# Mutating a nanobody against a TonB C-terminal domain

A lysine projects from a helix of the target, a TonB C-terminal domain-containing protein from unclassified Flavobacteriales, and meets a cluster of acidic side chains on the starting nanobody. That helix and a neighbouring strand make up most of the site. Every structure and outcome here is computed, and no binding has been measured.

Target sequence: MSLNNSKKKKFIQKSEYPGGIEGLRSFIKNNLKYPQKALENKIEGNVLVKYKVNSIGEIFNIQIIQGLGFGCDEEAIRIIKKLKYPKLLNRKIKVTTNKKISIKFRLPKRRDNIVINYQIIK

Starting nanobody: QVQLQESGGGLVQAGGSLRLSCKASGITVSEYWMTWYRQAPGKERELVALIDEDGIVVTVDSVKGRFTISRDNVQNTVYLEMNNLKPEDTAVYYCNALNFKLDADYWGQGTQVTVSS

In silico complex, binder last:
Amino acid sequence: MSLNNSKKKKFIQKSEYPGGIEGLRSFIKNNLKYPQKALENKIEGNVLVKYKVNSIGEIFNIQIIQGLGFGCDEEAIRIIKKLKYPKLLNRKIKVTTNKKISIKFRLPKRRDNIVINYQIIK
Amino acid sequence: QVQLQESGGGLVQAGGSLRLSCKASGITVSEYWMTWYRQAPGKERELVALIDEDGIVVTVDSVKGRFTISRDNVQNTVYLEMNNLKPEDTAVYYCNALNFKLDADYWGQGTQVTVSS
């Protein structure tokens, strides 16, 4: 009862971040350090980045599609370098997976003033 | 004392090529994020290309396929090979060395690149 379906493989196994898009977003949120220059200049926006992942989970060829400046581009690169992709299960086929992500930089909201609201009202 | 010295800039016609060099002293380039930035008159300085300590290359989309960053660890020098130059590439190009763990951020004086139509 030997299966010979390996004569022709029609699907492509792709590198996926653990936990999918939600896992990726959580990692970014937990690791993002707002650059001091961006904070001082009140810079908000997105850094749009492409990168490649090989079949052993290594990231390479990072390309900034839309930068933000003020240290945000460097922070986006730092976060991408920390992403850990798993090795593909069937490594007989060398596969490069293209990824495109948007790393969001949003200033802390007015909740920074919660203590102020309790203490300023005299 | 850390020094980054850029060279190789100049005037070139559109479609031409230049190779910028950044010679470092006081640091080892392979231990830093080595970055080329550029700044056109009246514009903010922008990242162009970067090579990190692991040899990972980052480029911005506007120079993809035209610019190549590389590193020579023996000569302690970083290069930017610029091909198919366009007038919008006209800027002062700066070499930068960044190390997050050392809280180090060094800049060169810049080299002018002017691309005429």

Numbering runs sequentially along each chain, without an antibody scheme. The lysine is target K81, and its partners are D52, E53 and D54 in the binder's CDR2. Binder V57, T59 and D61 form backbone hydrogen bonds with the target strand at I62 and I64, while binder V58 packs between those isoleucines and helix residue I77. From CDR1, W33 lies across target E74, I77, R78 and K81. Each variant is compared with the template, the best design so far.

## L to Y at position 50, V to K at position 57 and F to Y at position 100

This variant ranks far below the starting design and yields no reliable pose. In the template, L50 grazes target I77, V57 pairs with the backbone of target I62, and F100 in CDR3 rests on target R78. Added bulk or a new positive charge could disturb this arrangement, but the effects cannot be separated.

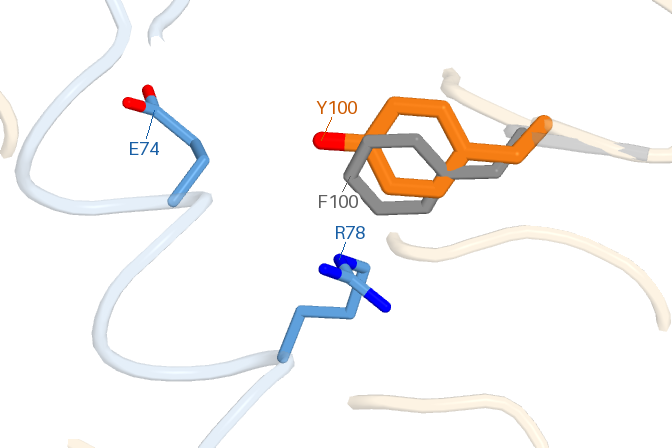
F to Y at position 100 near target E74 and R78, overlaid on the template's pose, with the old side chain gray, the new one orange and target residues blue. Throughout, dashed lines are the polar contacts of just the one model drawn; the discussion ignores those that don't recur across predictions.

## V to I at position 58

Isoleucine at this CDR2 position underperforms severely in silico, and the complex cannot be modelled with confidence. V58 nestles among target I62, I64 and I77. The mutation keeps the hydrophobic, branched character and adds only a methylene group, which suggests that the space is already full.

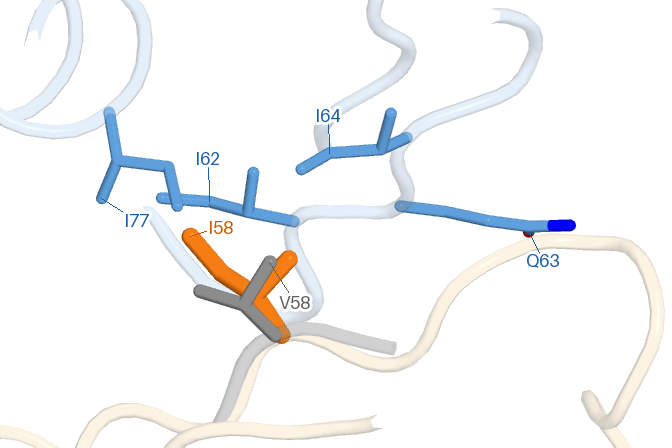
V to I at position 58, overlaid on the template's pose beside target I62, Q63, I64 and I77.

## L to I at position 50 and V to I at position 58

The pair ranks much lower than the template, again without a dependable pose. Both original residues face target I77, although L50 hardly reaches it. I58 is damaging by itself, and moving the branch point of the side chain at position 50 does not compensate.

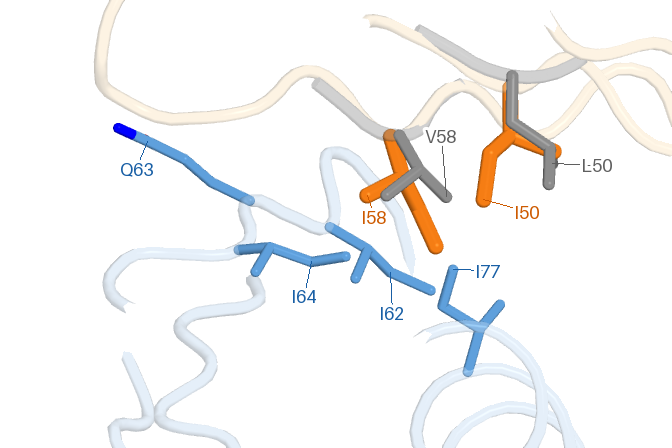
V to I at position 58 and L to I at position 50, overlaid on the template's pose near target I62, I64 and I77.

## T to I at position 28

The ranking is essentially unchanged, and the template is kept. Neither threonine nor isoleucine at this CDR1 position makes lasting contact with the target, so the added hydrophobic surface has no apparent partner.

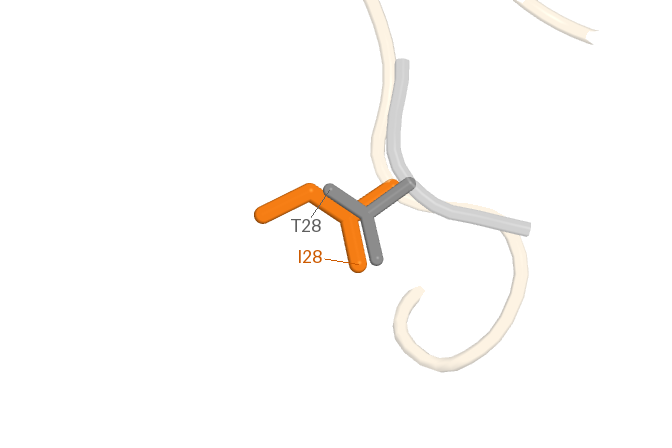
T to I at position 28, with no target residue close enough to be drawn.

## D to A at position 52, I to M at position 56 and V to I at position 57

Together these CDR2 mutations rank lower, and the predicted placement is uncertain. Alanine removes the carboxylate that D52 offers to target K81. Methionine puts a flexible chain where I56 packs on target I62, and isoleucine enlarges the residue paired with the I62 backbone. Which change is responsible remains open.

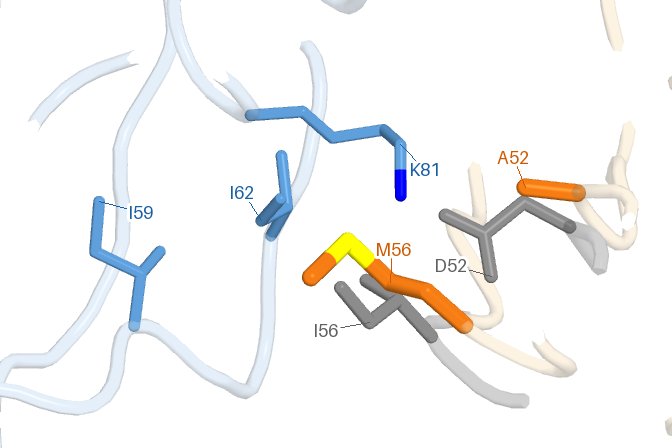
I to M at position 56 and D to A at position 52, with target I59, I62 and K81.

## V to M at position 58

With methionine here, the variant falls far down the ranking and has no credible pose. An unbranched, flexible chain might adapt to the hollow between target I62, I64 and I77, yet it fares as poorly as isoleucine. Both are larger than valine, so size is the likeliest constraint.

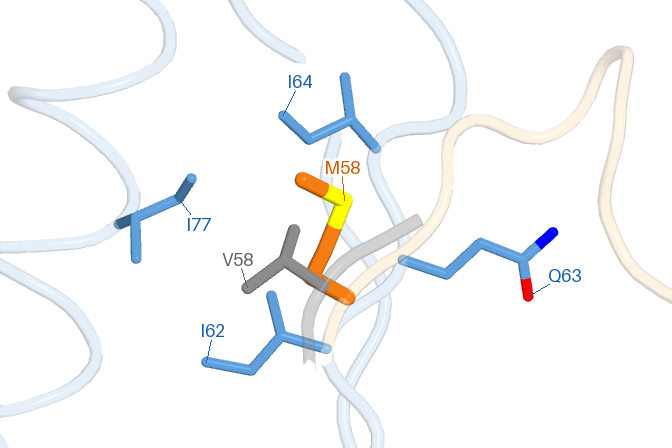
V to M at position 58, overlaid on the template's pose among target I62, Q63, I64 and I77.

## I to L at position 56 and V to L at position 57

The double leucine variant outperforms the starting design in silico and becomes the template. Whereas I56 packs only on target I62, L56 also reaches F60 and K81. L57 preserves the backbone bond to I62, and binder D52 stops packing on K81 but retains its salt bridge. Leucine branches farther from the backbone than isoleucine, which may let position 56 cover more surface, although neither mutation is tested alone.

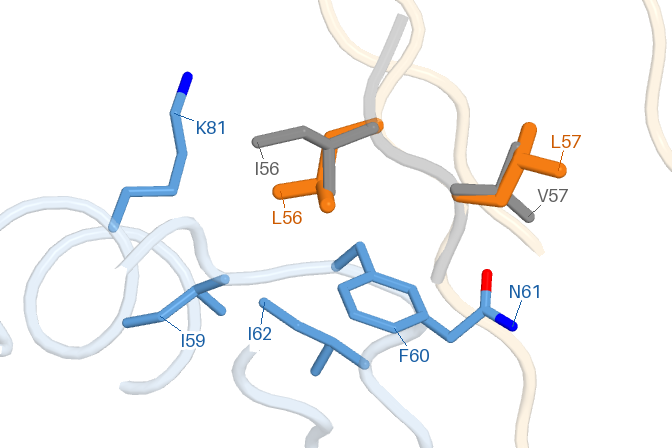
I to L at position 56 and V to L at position 57, beside target F60, N61, I62 and K81.

## F to Q at position 100

Glutamine in CDR3 ranks higher and is carried forward. F100 lies against target R78, but Q100 only brushes it. Elsewhere, binder L47 loses its packing on target I64, and binder K64 is no longer close to the like charge of target K50. Relief of that repulsion may help, as may a polar residue beside the charged helix, but the local contacts do not explain the gain.

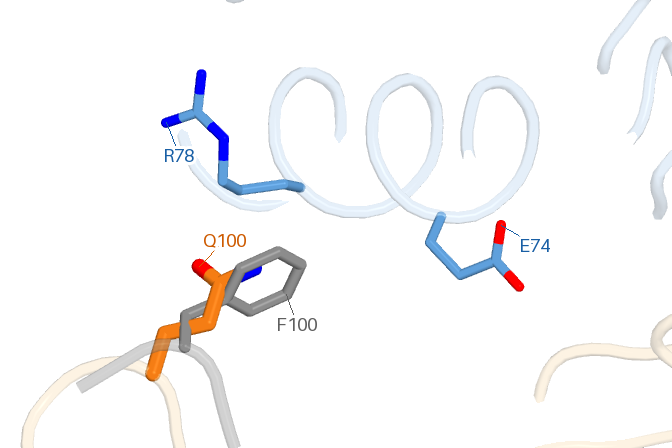
F to Q at position 100, with target E74 and R78.

## L to Y at position 50, L to G at position 56 and L to I at position 57

This combination underperforms by a wide margin, and no trustworthy pose emerges. Glycine removes the side chain covering target F60, I62 and K81 and probably loosens CDR2. Tyrosine may also crowd target I77, while position 57 changes shape beside the strand. The lost packing is a plausible cause, though it is not isolated.

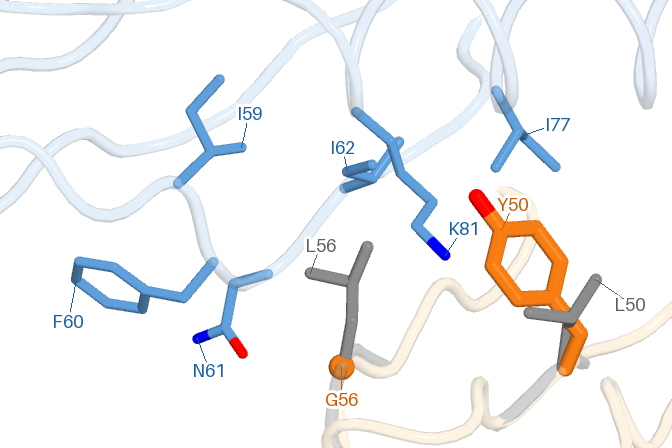
L to G at position 56 and L to Y at position 50, overlaid on the template's pose near target F60, I62, I77 and K81.

## T to I at position 28, D to A at position 52 and D to G at position 103

The variant ranks above the template and replaces it, with all three mutations retained. A52 gives up the salt bridge to target K81 and scarcely touches it, while binder D54 regains the bridge it has in the starting design. Positions 28 and 103, in CDR1 and CDR3, make no stable target contact before or after. Thinning the acidic cluster may reduce repulsion within CDR2, but no single mutation can be credited. D52 is evidently dispensable in this background.

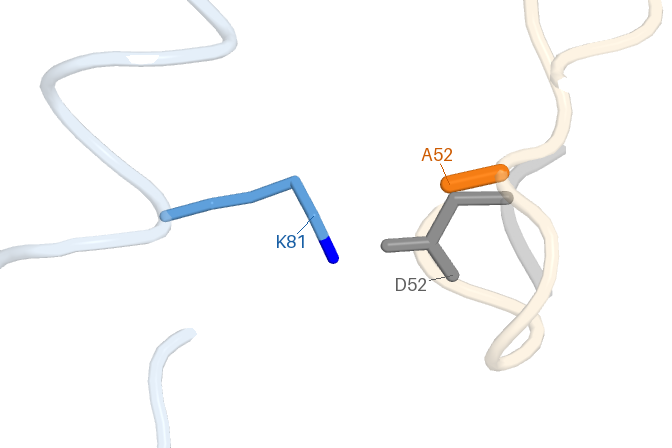
D to A at position 52, beside target K81.

## W to L at position 33

Leucine in this CDR1 position ranks far lower, leaving the pose unresolved. The broad indole of W33 spans target I77 and the aliphatic parts of E74, R78 and K81. Leucine is also hydrophobic, but is probably too small to cover successive turns of the helix.

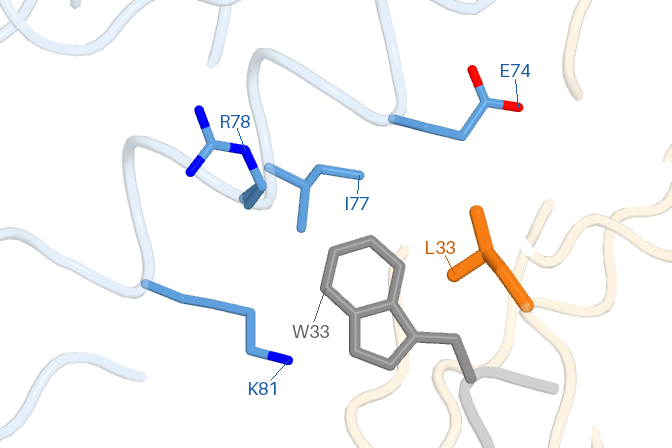
W to L at position 33, facing target E74, I77, R78 and K81.

## D to N at position 54 and T to S at position 59

These CDR2 mutations rank about level with the template, which stays in place. Neutral N54 loses the salt bridge and makes only glancing contact with target K81. S59 keeps the backbone bonds to target I62 and I64 and adds a hydrogen bond to Q63. The loss and gain may offset each other, or both may matter little.

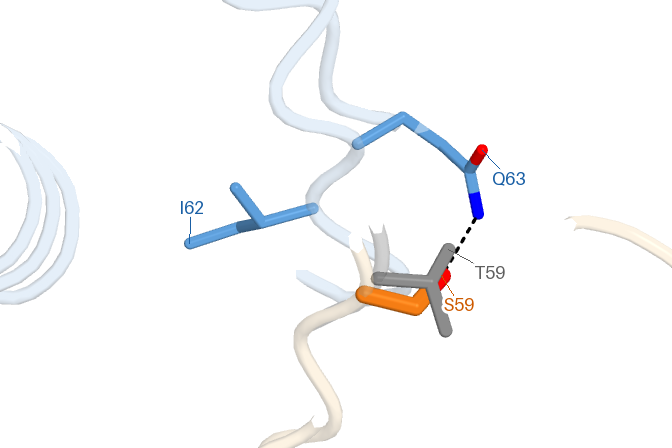
T to S at position 59, with target I62 and Q63.

## A to S at position 52, E to Y at position 53 and D to G at position 54

A steep drop in rank follows, and the model finds no convincing pose. In the template, A52 skims target K81 while E53 and D54 form salt bridges with it. The variant has no acid left at these positions. Since losing the D54 charge is tolerated in the preceding variant, K81 may need some acidic partner here, although altered loop shape could also contribute.

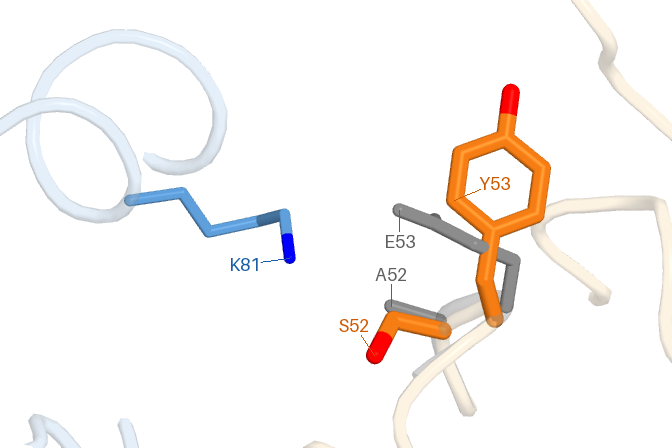
E to Y at position 53 and A to S at position 52, overlaid on the template's pose beside target K81.

## L to E at position 57 and T to I at position 59

In silico, this pair greatly underperforms the template. E57 loses the backbone bond to target I62 and only grazes N61 and I62. I59 keeps its backbone bonds, and binder V60 gains packing on target I64. Glutamate favors strand geometry less than leucine does, so the pairing may fray, but the loss of the hydroxyl at position 59 could matter too.

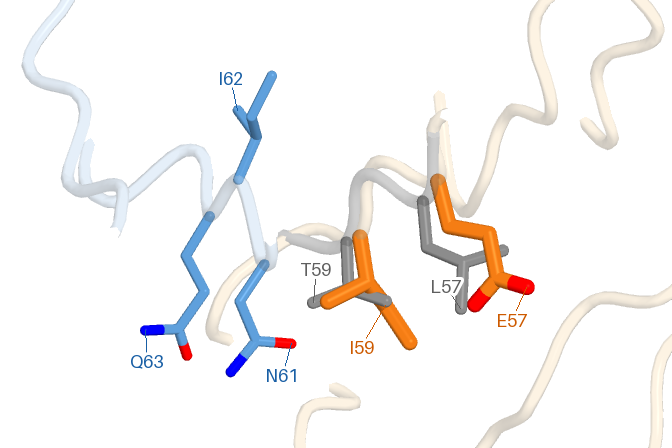
T to I at position 59 and L to E at position 57, along target N61, I62 and Q63.

## L to E at position 50, D to Y at position 54 and L to R at position 57

The resulting design ranks far beneath the template and cannot be placed reliably. Glutamate brings a charge near hydrophobic target I77, tyrosine removes a salt bridge to K81, and arginine puts a charge on the residue that pairs with I62. Burying a carboxylate would be costly, though any of these changes may contribute.

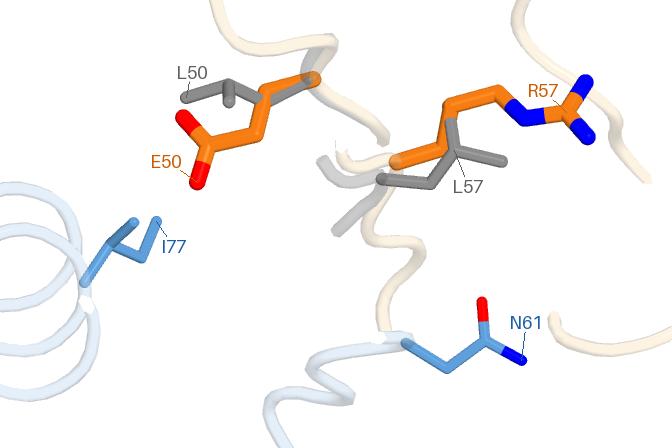
L to E at position 50 and L to R at position 57, overlaid on the template's pose near target N61 and I77.

## D to N at position 54, L to N at position 56 and V to I at position 58

Here the ranking is much lower, with no well-defined pose. I58 alone suffices to upset the starting design, presumably by crowding target I62, I64 and I77. In addition, N56 puts a polar amide where leucine covers target F60, I62 and K81. N54 removes a charge beside K81 but is tolerated alongside S59, making it a weaker suspect.

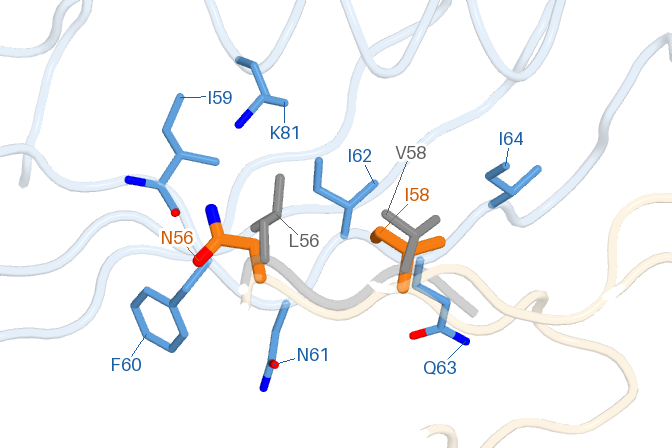
V to I at position 58 and L to N at position 56, overlaid on the template's pose near target F60, I62, I64 and K81.

## W to E at position 33, D to N at position 54 and T to V at position 59

This variant underperforms heavily. E33 trades tryptophan's packing across the helix for a salt bridge to target K81, and N54 loses steady contact with the target. V59 keeps its backbone bonds and packs on target Q63. Binder E44 gains a salt bridge to target K37, and binder V60 packs on target I64. Given the result with L33, the likeliest reading is that these additions cannot replace the indole.

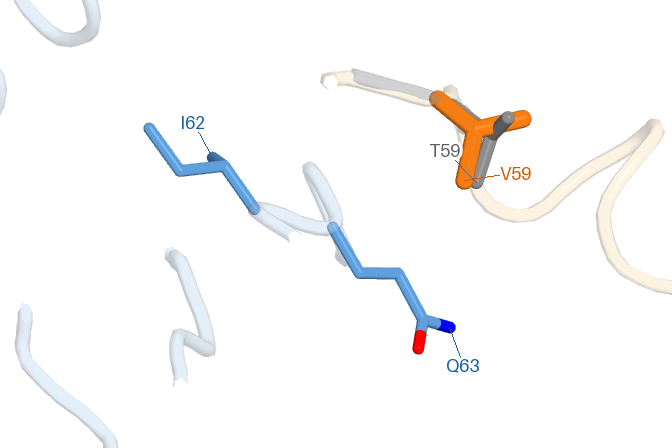
T to V at position 59, with target I62 and Q63.

## The final design

The best design carries I28, A52, L56, L57, Q100 and G103. It ranks far higher than the starting nanobody, and its interface is predicted with confidence.

Final sequence: QVQLQESGGGLVQAGGSLRLSCKASGIIVSEYWMTWYRQAPGKERELVALIAEDGLLVTVDSVKGRFTISRDNVQNTVYLEMNNLKPEDTAVYYCNALNQKLGADYWGQGTQVTVSS

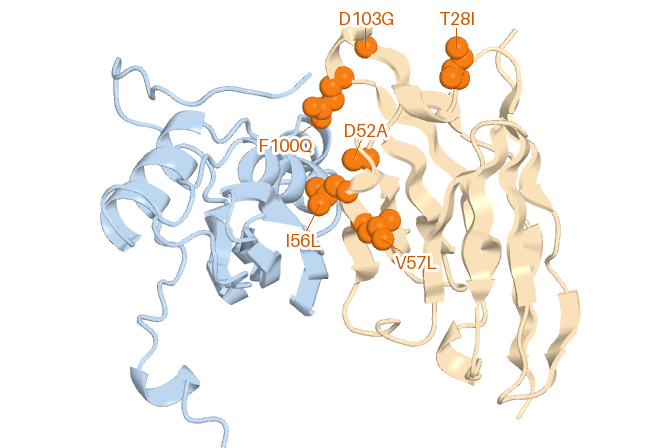
The final complex, with the target pale blue, the binder pale orange and side chains that differ from the start shown as orange spheres.

## What the target asks of a binder

The predictions favor a binder that pairs with the target's strand and covers the adjacent helix. Binder positions 57, 59 and 61 supply backbone bonds to target I62 and I64, with leucine favored at 57 and threonine or serine accommodated at 59. Position 58 calls for valine, position 56 for leucine against target F60, I62 and K81, and position 33 for tryptophan across the helix. Target K81 is served by acidic residues at 53 and 54, although the charge at 54 can be spared and alanine suffices at 52. Beside target R78, glutamine is preferred to phenylalanine at position 100. The framework completes the interface, with Y37 and L47 on target E74, E44 on target F70, and D61 and K64 on target Q63.

The clearest things to avoid are enlarging V58 and shrinking W33. More tentatively, because the evidence comes from combined mutations, the predictions disfavor replacing L50, placing glycine or asparagine at 56, introducing charge at 57, losing the hydroxyl at 59, and leaving target K81 without an acidic partner.